# Shaping a nanobody against a thioredoxin-like domain

A tyrosine on one of the target's strands sits in the middle of this binding site, with a hydrophobic patch to one side and polar loops nearby. The target is a thioredoxin-like fold domain-containing protein from Bacteroidaceae, and the binder is a nanobody. Nothing here is measured experimentally: all structures and effects on binding are computational predictions.

Target sequence: MIKNVKWFFVVLVFSSLISFSSTKKSVPTEKLALGDKAPELVLCNEMQPLNLQDASGNYTLLSFWASYDASSRAQNAALSHLLKNQDQVKMISISFDRYRSVFNAAVRQDQIDTASCHLEMEGENSKIFKSYGLESGFRNFLLNSEGVIVAKNVTASELASYLN

Starting nanobody: QVQLQESGGGLVQAGGSLRLSCAASGSISSFSEVGWYRQAPGKQREFVAISDSRGTNYAGSVKGRFTISRDNAKNTVYLQMNSLEPEDTAVYYCNVGRNFRSYWGQGTQVTVSA

This is the structural model for those sequences.
């Protein structure tokens, strides 16, 4: 209870209270909360949505990042490396870089598996960026097999502690 | 394998209460999250409640009326449902996560009469 309440309140405090910077804009409380179904994920140049459900019952990690955002880029790389050689968690990585050459260079430099990594060239103007509430910052989501959000902003070390 | 069995459903008048139980075939302390979902006739399954190590969340329609809890000694997850409304009529499903896999019970019917 106390550790669960502390984690829960830290997320709410970060989004609700401005304690560290008095000029920081208020972040919306929760665009996507635990228990919400993840919005449909259709890249601007694709006809079919990416499959966010898994018939085998496995979880999916959605990682949203851009090469110009150091924190999300580092987290994406760490998660990509962690998940690359296991079958418990599928990874879907979405970059919001506006240029394919920039995206390709970042993926190569970070040594990311290209099979799970996708580019949304409409960037911050994209439907995905808006529907996932990324105006308040890049983040990741852990989804259960039905595409329901069961965790947010998972670090690679947190995820590693539960992998076999 | 995780096996889940729901019980405690039934017919209740509006304003009444029910407590649903979900008995698990293993230690519930090993679950990364536990939750309740429901499906009304002709609708998609919807989220009701979830609890994990970081906290608890509820669907807006049930917040303040429903409470998820667990009893590790009995390996059982509960949903206490108070102030029930006809709109709460649905099949209620227990759901847990373990080792990044989802497990579901077969459901228990809850019917709330006006």
């Amino acid at each position: 209870m106390i550790k669960n309440v502390k984690w829960f309140f830290v997320v709410l405090v970060f989004s609700s209270l401005i304690s560290f910077s008095s000029t920081k804009k208020s972040v919306p409380t929760e665009k996507l909360a635990l228990g919400d179904k993840a919005p449909e994920l259709v890249l601007c140049n694709e006809m079919q949505p990416l499959n966010l459900q898994d018939a085998s019952g496995n979880y999916t990690l959605l990682s949203f990042w851009a090469s110009y955002d150091a924190s999300s880029r580092a987290q994406n790389a760490a998660l990509s490396h962690l998940l690359k050689n296991q079958d418990q968690v599928k990874m879907i990585s979405i970059s919001f870089d506006r240029y394919r050459s920039v995206f390709n260079a970042a993926v190569r430099q970070d040594q990311i598996d290209t099979a799970s990594c996708h580019l949304e060239m409409e960037g911050e103007n994209s439907k995905i960026f808006k529907s996932y509430g990324l105006e308040s910052g890049f983040r990741n989501f852990l989804l259960n097999s039905e595409g329901v959000i069961v965790a947010k902003n998972v670090t690679a070390s947190e995820l590693a502690s539960y992998l076999n | 394998q995780v096996q889940l069995q729901e019980s405690g459903g039934g017919l209740v008048q509006a304003g009444g209460s029910l407590r649903l139980s979900c008995a698990a075939s293993g230690s519930i302390s090993s679950f990364s999250e536990v939750g309740w979902y429901r499906q009304a006739p002709g609708k998609q399954r919807e989220f009701v409640a979830i609890s994990d190590s970081r906290g608890t969340n509820y669907a807006g329609s049930v917040k303040g009326r429903f409470t998820i809890s667990r009893d590790n000694a009995k390996n059982t997850v509960y949903l206490q449902m108070n102030s029930l409304e006809p709109e709460d009529t649905a099949v209620y499903y227990c759901n847990v996560g373990r080792n990044f896999r989802s497990y579901w019970g077969q459901g228990t019917q809850v019917t709330v009469s006006a």

Residues are numbered sequentially along each chain, not by an antibody scheme. The central tyrosine is the target's Tyr59. Each round alters the working design, meaning the best nanobody so far.

## Round 1: Phe100Ile

The binder's Phe100, in CDR3, lies among the target's Tyr59, Gln88, Val89, Leu142, Leu159, Tyr162 and Leu163, and hydrogen-bonds to Tyr59 backbone to backbone. Following Phe100Ile, the nanobody is predicted to bind far more weakly, and the change is dropped. No reliable placement emerges. Isoleucine is hydrophobic too, but it branches close to the backbone and may fit this pocket poorly.

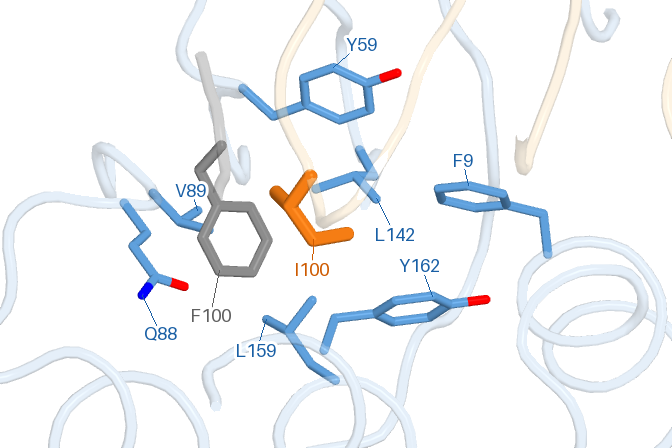
Phe100Ile among target residues including Tyr59, Val89, Leu159 and Tyr162, with the old side chain gray, the new one orange and the target's residues blue. Dashes in these pictures mark polar contacts in a single prediction; the discussion ignores those that don't recur across predictions.

## Round 2: Asn99Arg and Arg101Lys

In CDR3, the backbone of Asn99 hydrogen-bonds to the target's Gln88, while Arg101 bonds to the target's Asn58 and Ser56 backbone. When Asn99Arg and Arg101Lys are modeled together, the complex is stabilized, and both enter the working design. Arg99 keeps the Gln88 bond, and Lys101 keeps only the Ser56 bond. These contacts do not explain the gain, and neither change can be credited alone.

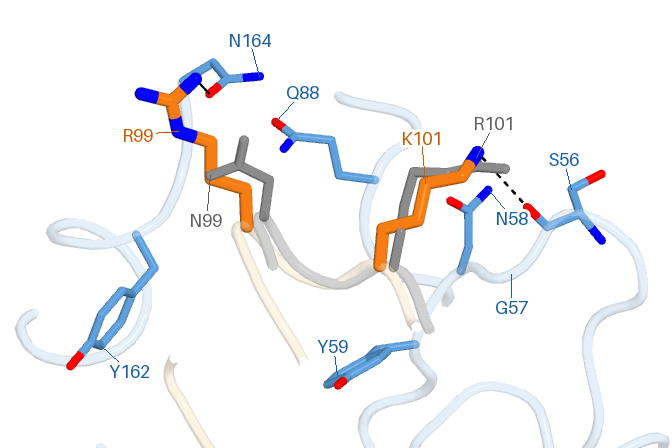
Asn99Arg and Arg101Lys near the target's Ser56, Asn58 and Gln88.

## Round 3: Ser102Asp

Ser102, in CDR3, hydrogen-bonds to the target's Ser145 and pairs its backbone with that of Gly57. Compared with the working design, the binder carrying Ser102Asp shows about the same predicted affinity, so serine stays. Aspartate preserves both bonds and adds contact with the target's Tyr59 and Asn144, perhaps just offsetting the cost of partly burying a charge.

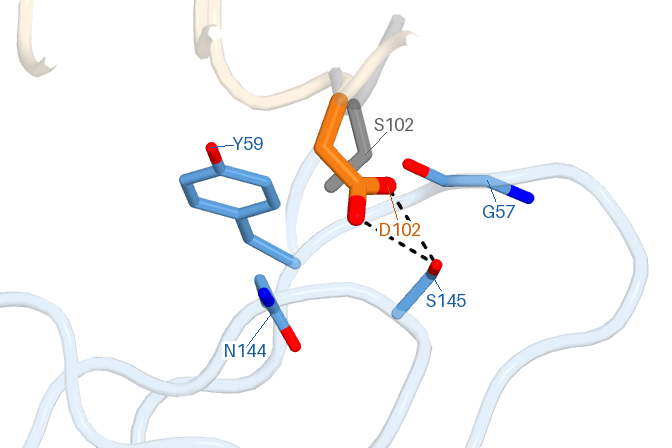
Ser102Asp beside the target's Gly57, Tyr59, Asn144 and Ser145.

## Round 4: Asp52Asn

Asp52, in CDR2, only grazes the target's Leu34 and Val150. With Asp52Asn applied, binding is predicted to be enhanced, and the change is kept. Asn52 hydrogen-bonds to the Val150 backbone. An amide can donate a hydrogen bond where a charged carboxylate cannot, and it probably sits more comfortably beside hydrophobic residues.

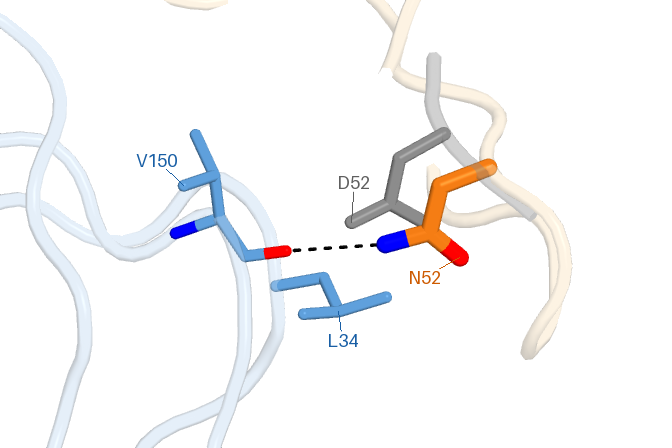
Asp52Asn next to the target's Leu34 and Val150.

## Round 5: Arg99Trp

The binder's Arg99 now makes just a glancing contact with the target's Gln88. Arg99Trp probably impairs binding, according to the prediction, so arginine remains. Tryptophan merely brushes the target's Gln88 and Tyr162. The position seems too exposed to reward a large hydrophobic ring.

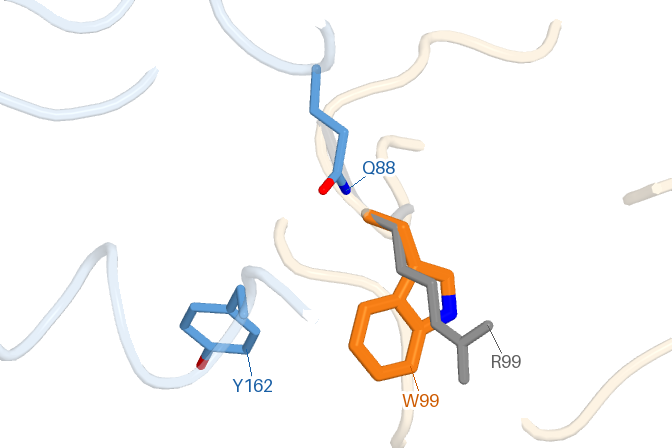
Arg99Trp near the target's Gln88 and Tyr162.

## Round 6: Glu33Leu

Glu33, in CDR1, rests against the target's Tyr59 and Val150 and hydrogen-bonds to Tyr59. Following Glu33Leu, the nanobody is expected to bind much more weakly, and the change is discarded. Leucine touches the same residues but loses the hydrogen bond, and a new one between the binder's Ser53 and the target's Tyr162 does not compensate. This position appears to need a polar tip.

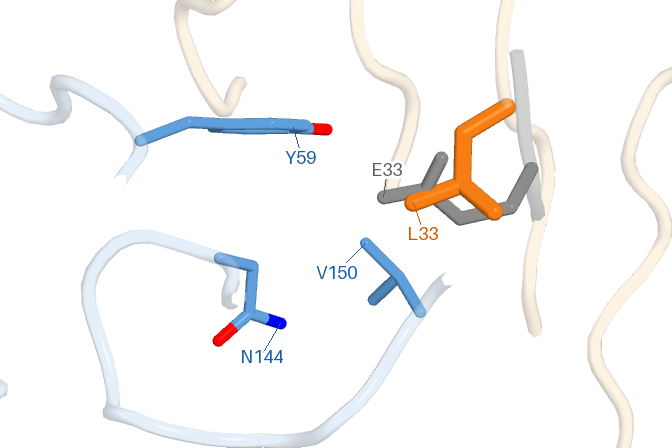
Glu33Leu with the target's Tyr59, Asn144 and Val150.

## Round 7: Gly97Leu

Gly97, in CDR3, lies just within reach of the target's Tyr59. When Gly97Leu is modeled, the complex is severely destabilized, so glycine stays. The variant finds no dependable binding orientation. There may be no room for a large side chain, or the loop may rely on backbone angles that glycine adopts easily.

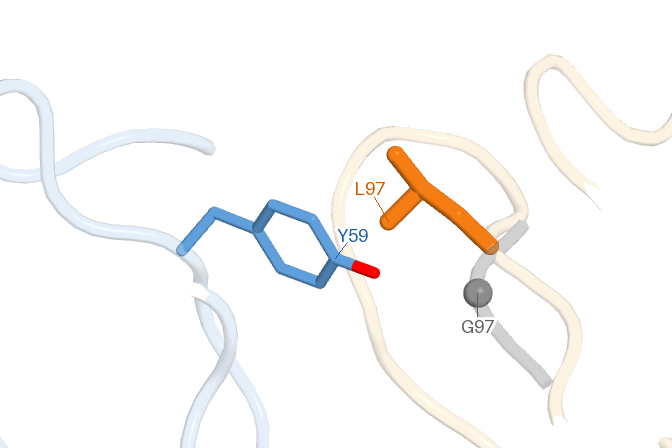
Gly97Leu beside the target's Tyr59.

## Round 8: Lys101Gly

The binder's Lys101 lies along the target's Gly57 and hydrogen-bonds to the Ser56 backbone. Relative to the working design, the binder carrying Lys101Gly shows a large loss of predicted affinity and is set aside. Its position on the target becomes uncertain. Removing the side chain likely takes away an anchor to the target's loop and leaves CDR3 more flexible.

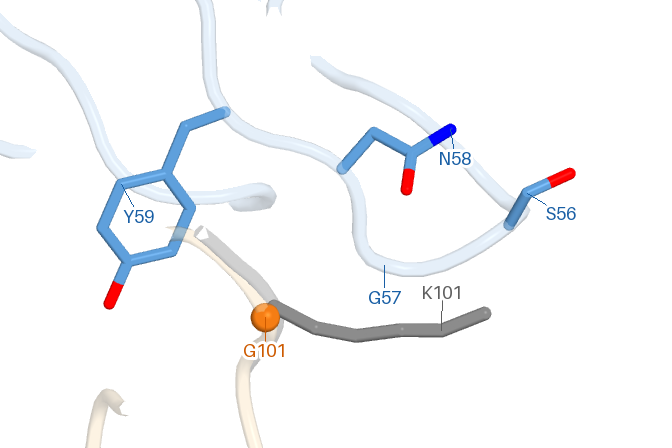
Lys101Gly, with the variant laid onto the earlier design's pose, near the target's Ser56, Gly57, Asn58 and Tyr59.

## Round 9: Ile50Asn

Ile50, in CDR2, nestles against the target's Leu34 and Val150. With Ile50Asn applied, predicted binding is sharply reduced, and isoleucine is retained. Asparagine only skims Val150. The binder's Glu33 also loses its packing against Tyr59, and its Asn57 loses a bond to the Leu34 backbone. A hydrophobic side chain here seems to steady its neighbors as well as cover the patch.

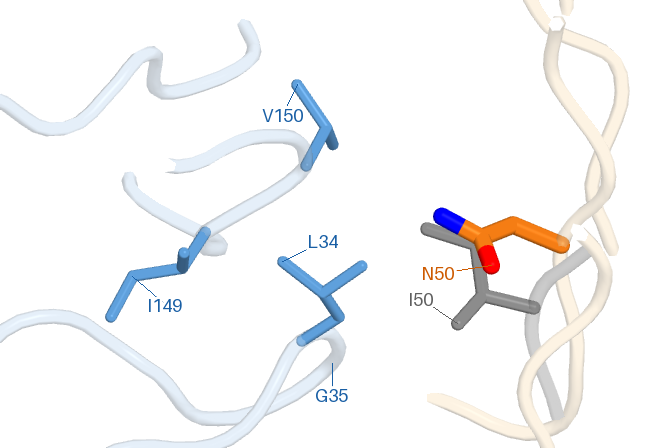
Ile50Asn near the target's Leu34, Gly35, Ile149 and Val150.

## Round 10: Ser102Glu

The binder's Ser102 bonds to the target's Gly57 backbone and to both the side chain and backbone of Ser145. Ser102Glu is predicted to impair binding and is not kept. Glutamate bonds to the target's Asn144 and Ser145 and touches Tyr59, but the Gly57 bond disappears. So do the backbone bond from Phe100 to Tyr59 and Lys101's contact with Gly57. Since aspartate is tolerated, the likely problem is that the extra length displaces CDR3.

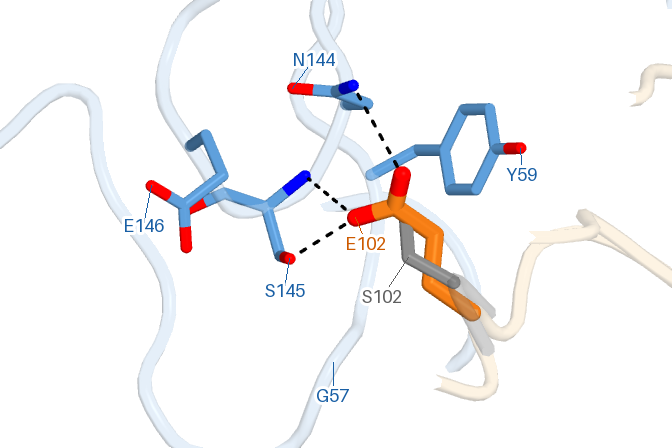
Ser102Glu among the target's Gly57, Tyr59, Asn144 and Ser145.

## Round 11: Gly97His

The binder's Gly97 still has only marginal contact with the target's Tyr59. Following Gly97His, computed binding is far weaker, and glycine again stays. Histidine presses against the target's Tyr59 and Asn144, but Glu33 loses its packing against Tyr59, and Phe100 loses its Tyr59 backbone bond and Leu142 contact. Together with the leucine result, this suggests that bulk here crowds the interface.

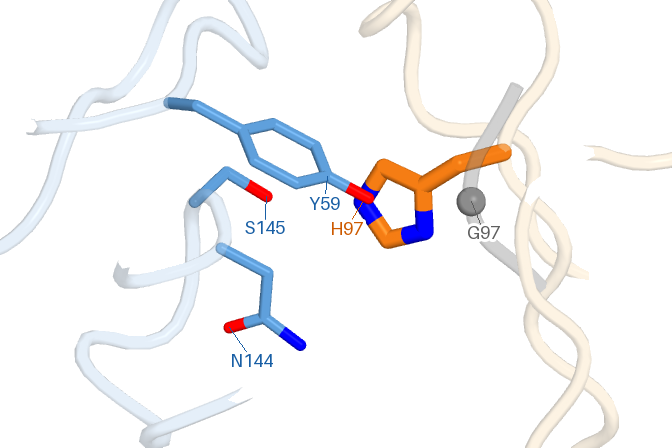
Gly97His beside the target's Tyr59, Asn144 and Ser145.

## Round 12: Asn52Arg

The binder's Asn52 hydrogen-bonds to the target's Val150 backbone. When Asn52Arg is modeled, the complex is destabilized, so asparagine remains. Arginine leans on the target's Ala151 and gives up that bond. It can donate hydrogen bonds too, but is probably too long to make this one.

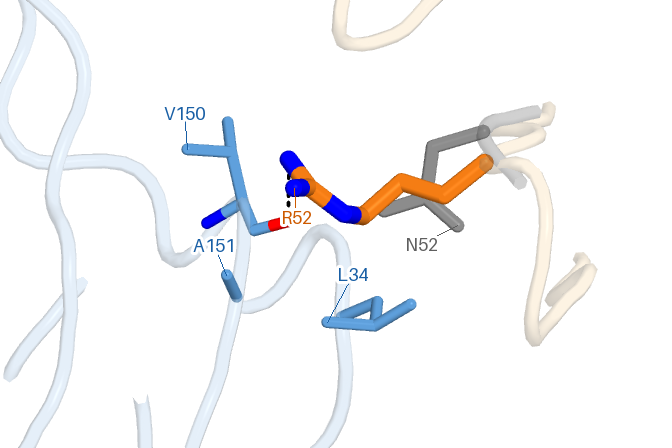
Asn52Arg near the target's Leu34, Val150 and Ala151.

## Round 13: Glu33Tyr

The binder's Glu33 contacts the target's Val150 and hydrogen-bonds to Tyr59. Against the working design, the binder carrying Glu33Tyr shows a gain in predicted affinity, and the change is adopted. Tyr33 keeps the Val150 contact and bonds to the target's Asn144 instead. Unlike leucine, it offers both a hydrophobic surface and a polar tip, which may explain the difference.

The neighbors shift too. Ile50 reaches the target's Gly35, and Lys101 trades its Gly57 contact for bonds to Asn58 and, through its own backbone, Tyr59. Phe100 loses its Tyr59 backbone bond and Leu142 contact.

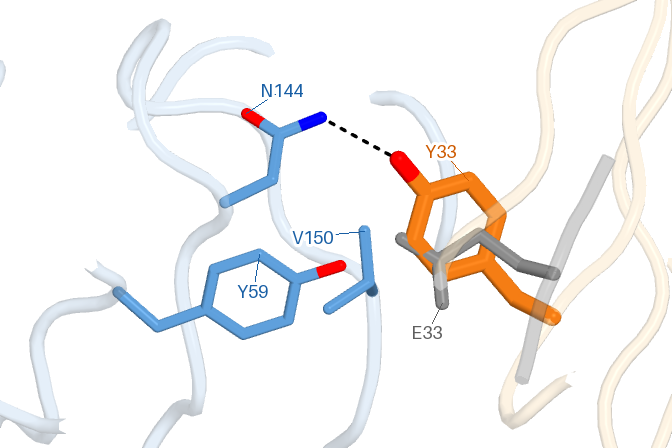
Glu33Tyr with the target's Tyr59, Asn144 and Val150.

## Round 14: Ser102Asp

With Tyr33 in place, the binder's Ser102 only lightly contacts the target's Tyr59, Asn144 and Ser145. With Ser102Asp applied, predicted binding is enhanced, and aspartate joins the working design. It hydrogen-bonds to Tyr59 and to the side chain and backbone of Ser145, and fits against Asn144. The same change was neutral in round 3. Plausibly, replacing Glu33 has freed Tyr59 as a partner and removed a nearby negative charge.

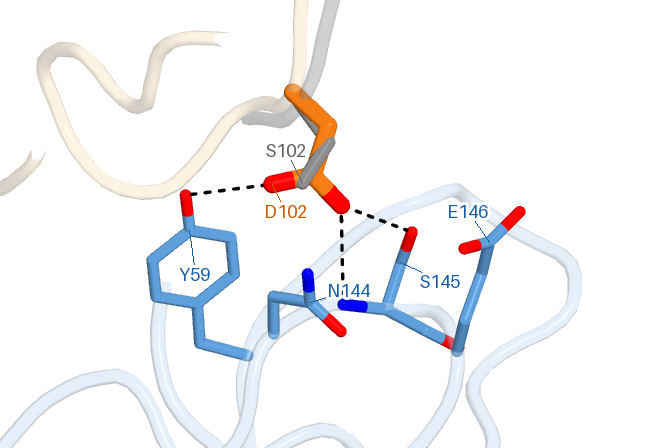
Ser102Asp beside the target's Tyr59, Asn144, Ser145 and Glu146.

## Round 15: Lys101Asp

The binder's Lys101 now bonds to the target's Ser56 backbone, Asn58 and Tyr59. Lys101Asp is predicted to impair binding severely and is rejected. The nanobody docks differently, and Asp101 has no lasting contact with the target. Like glycine, aspartate lacks the long, hydrogen-donating side chain that this loop seems to favor.

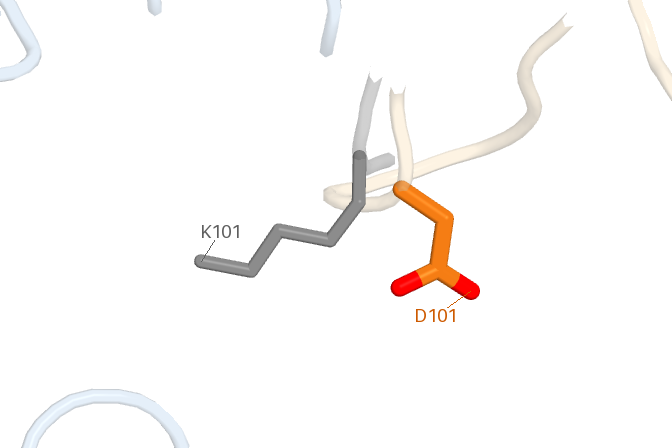
Lys101Asp, with the earlier binder laid onto the variant's pose and no target residue near enough to draw.

## Round 16: Arg98Lys and Phe100Leu

In CDR3, Arg98 grazes the target's Tyr59, while Phe100 fills the pocket lined by Val89, Leu159, Tyr162 and Leu163. Following Arg98Lys and Phe100Leu, the nanobody is predicted to bind about as strongly as before, and neither is carried forward. Lys98 makes no persistent contact, while Leu100 keeps all of phenylalanine's partners except Gln88. Leucine branches farther out than isoleucine and may fit better, although the paired change and altered background blur that comparison.

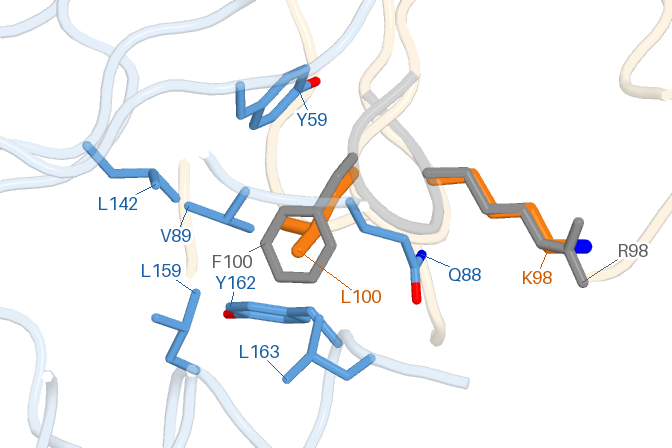
Arg98Lys and Phe100Leu near the target's Tyr59, Val89, Leu159, Tyr162 and Leu163.

## Round 17: Tyr33Pro and Ile50Ser

The binder's Tyr33 bonds to the target's Asn144 and shares Val150 with Ile50, which also covers Leu34 and Gly35. When Tyr33Pro and Ile50Ser are modeled, the complex is strongly destabilized, and both are dropped. No trustworthy arrangement emerges. Proline lacks a polar tip and serine offers little hydrophobic surface, so either or both could be responsible.

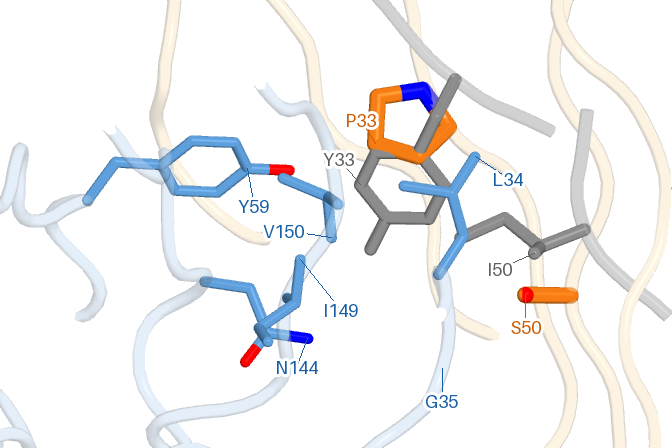
Tyr33Pro and Ile50Ser near the target's Leu34, Gly35, Asn144 and Val150.

## What this target wants

The best design is the one from round 14, carrying Glu33Tyr, Asp52Asn, Asn99Arg, Arg101Lys and Ser102Asp. It is predicted to bind far better than the starting nanobody, with a confidently modeled interface.

Final nanobody: QVQLQESGGGLVQAGGSLRLSCAASGSISSFSYVGWYRQAPGKQREFVAISNSRGTNYAGSVKGRFTISRDNAKNTVYLQMNSLEPEDTAVYYCNVGRRFKDYWGQGTQVTVSA

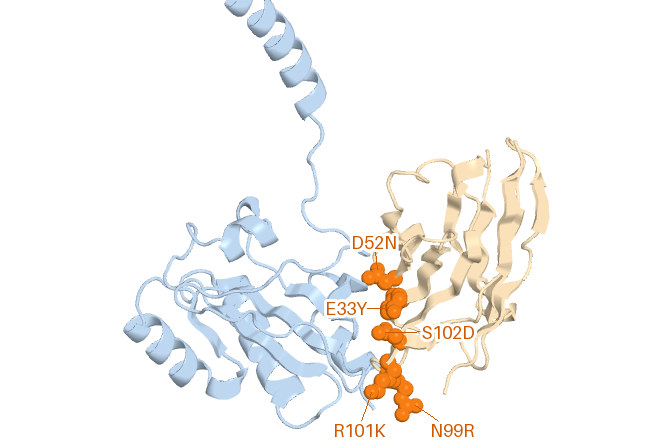
The final complex, with the target pale blue, the binder pale orange and side chains that differ from the start as orange spheres.

The predictions favor two hydrophobic anchors on the binder. Position 100 fills the pocket around the target's Val89, Leu159, Tyr162 and Leu163, with phenylalanine or possibly leucine. Ile50 covers the target's Leu34 and Val150.

Around these, they favor polar groups of the right reach. The binder's Tyr33 bonds to the target's Asn144, Asn52 to the Val150 backbone, and Asp102, once Tyr33 is present, to Tyr59 and Ser145. A long basic side chain at 101 holds the target's Ser56 and Asn58. Arg99 ends up bonded to the target's Asn164, and the binder's untested Arg54 keeps its salt bridge to Glu158.

The predictions disfavor bulk at binder position 97, tryptophan at 99, isoleucine at 100, and glycine or aspartate at 101. They also argue against a purely hydrophobic residue at 33, a small polar one at 50, and overlong side chains at 52 and 102, where a new contact can come at the cost of existing hydrogen bonds.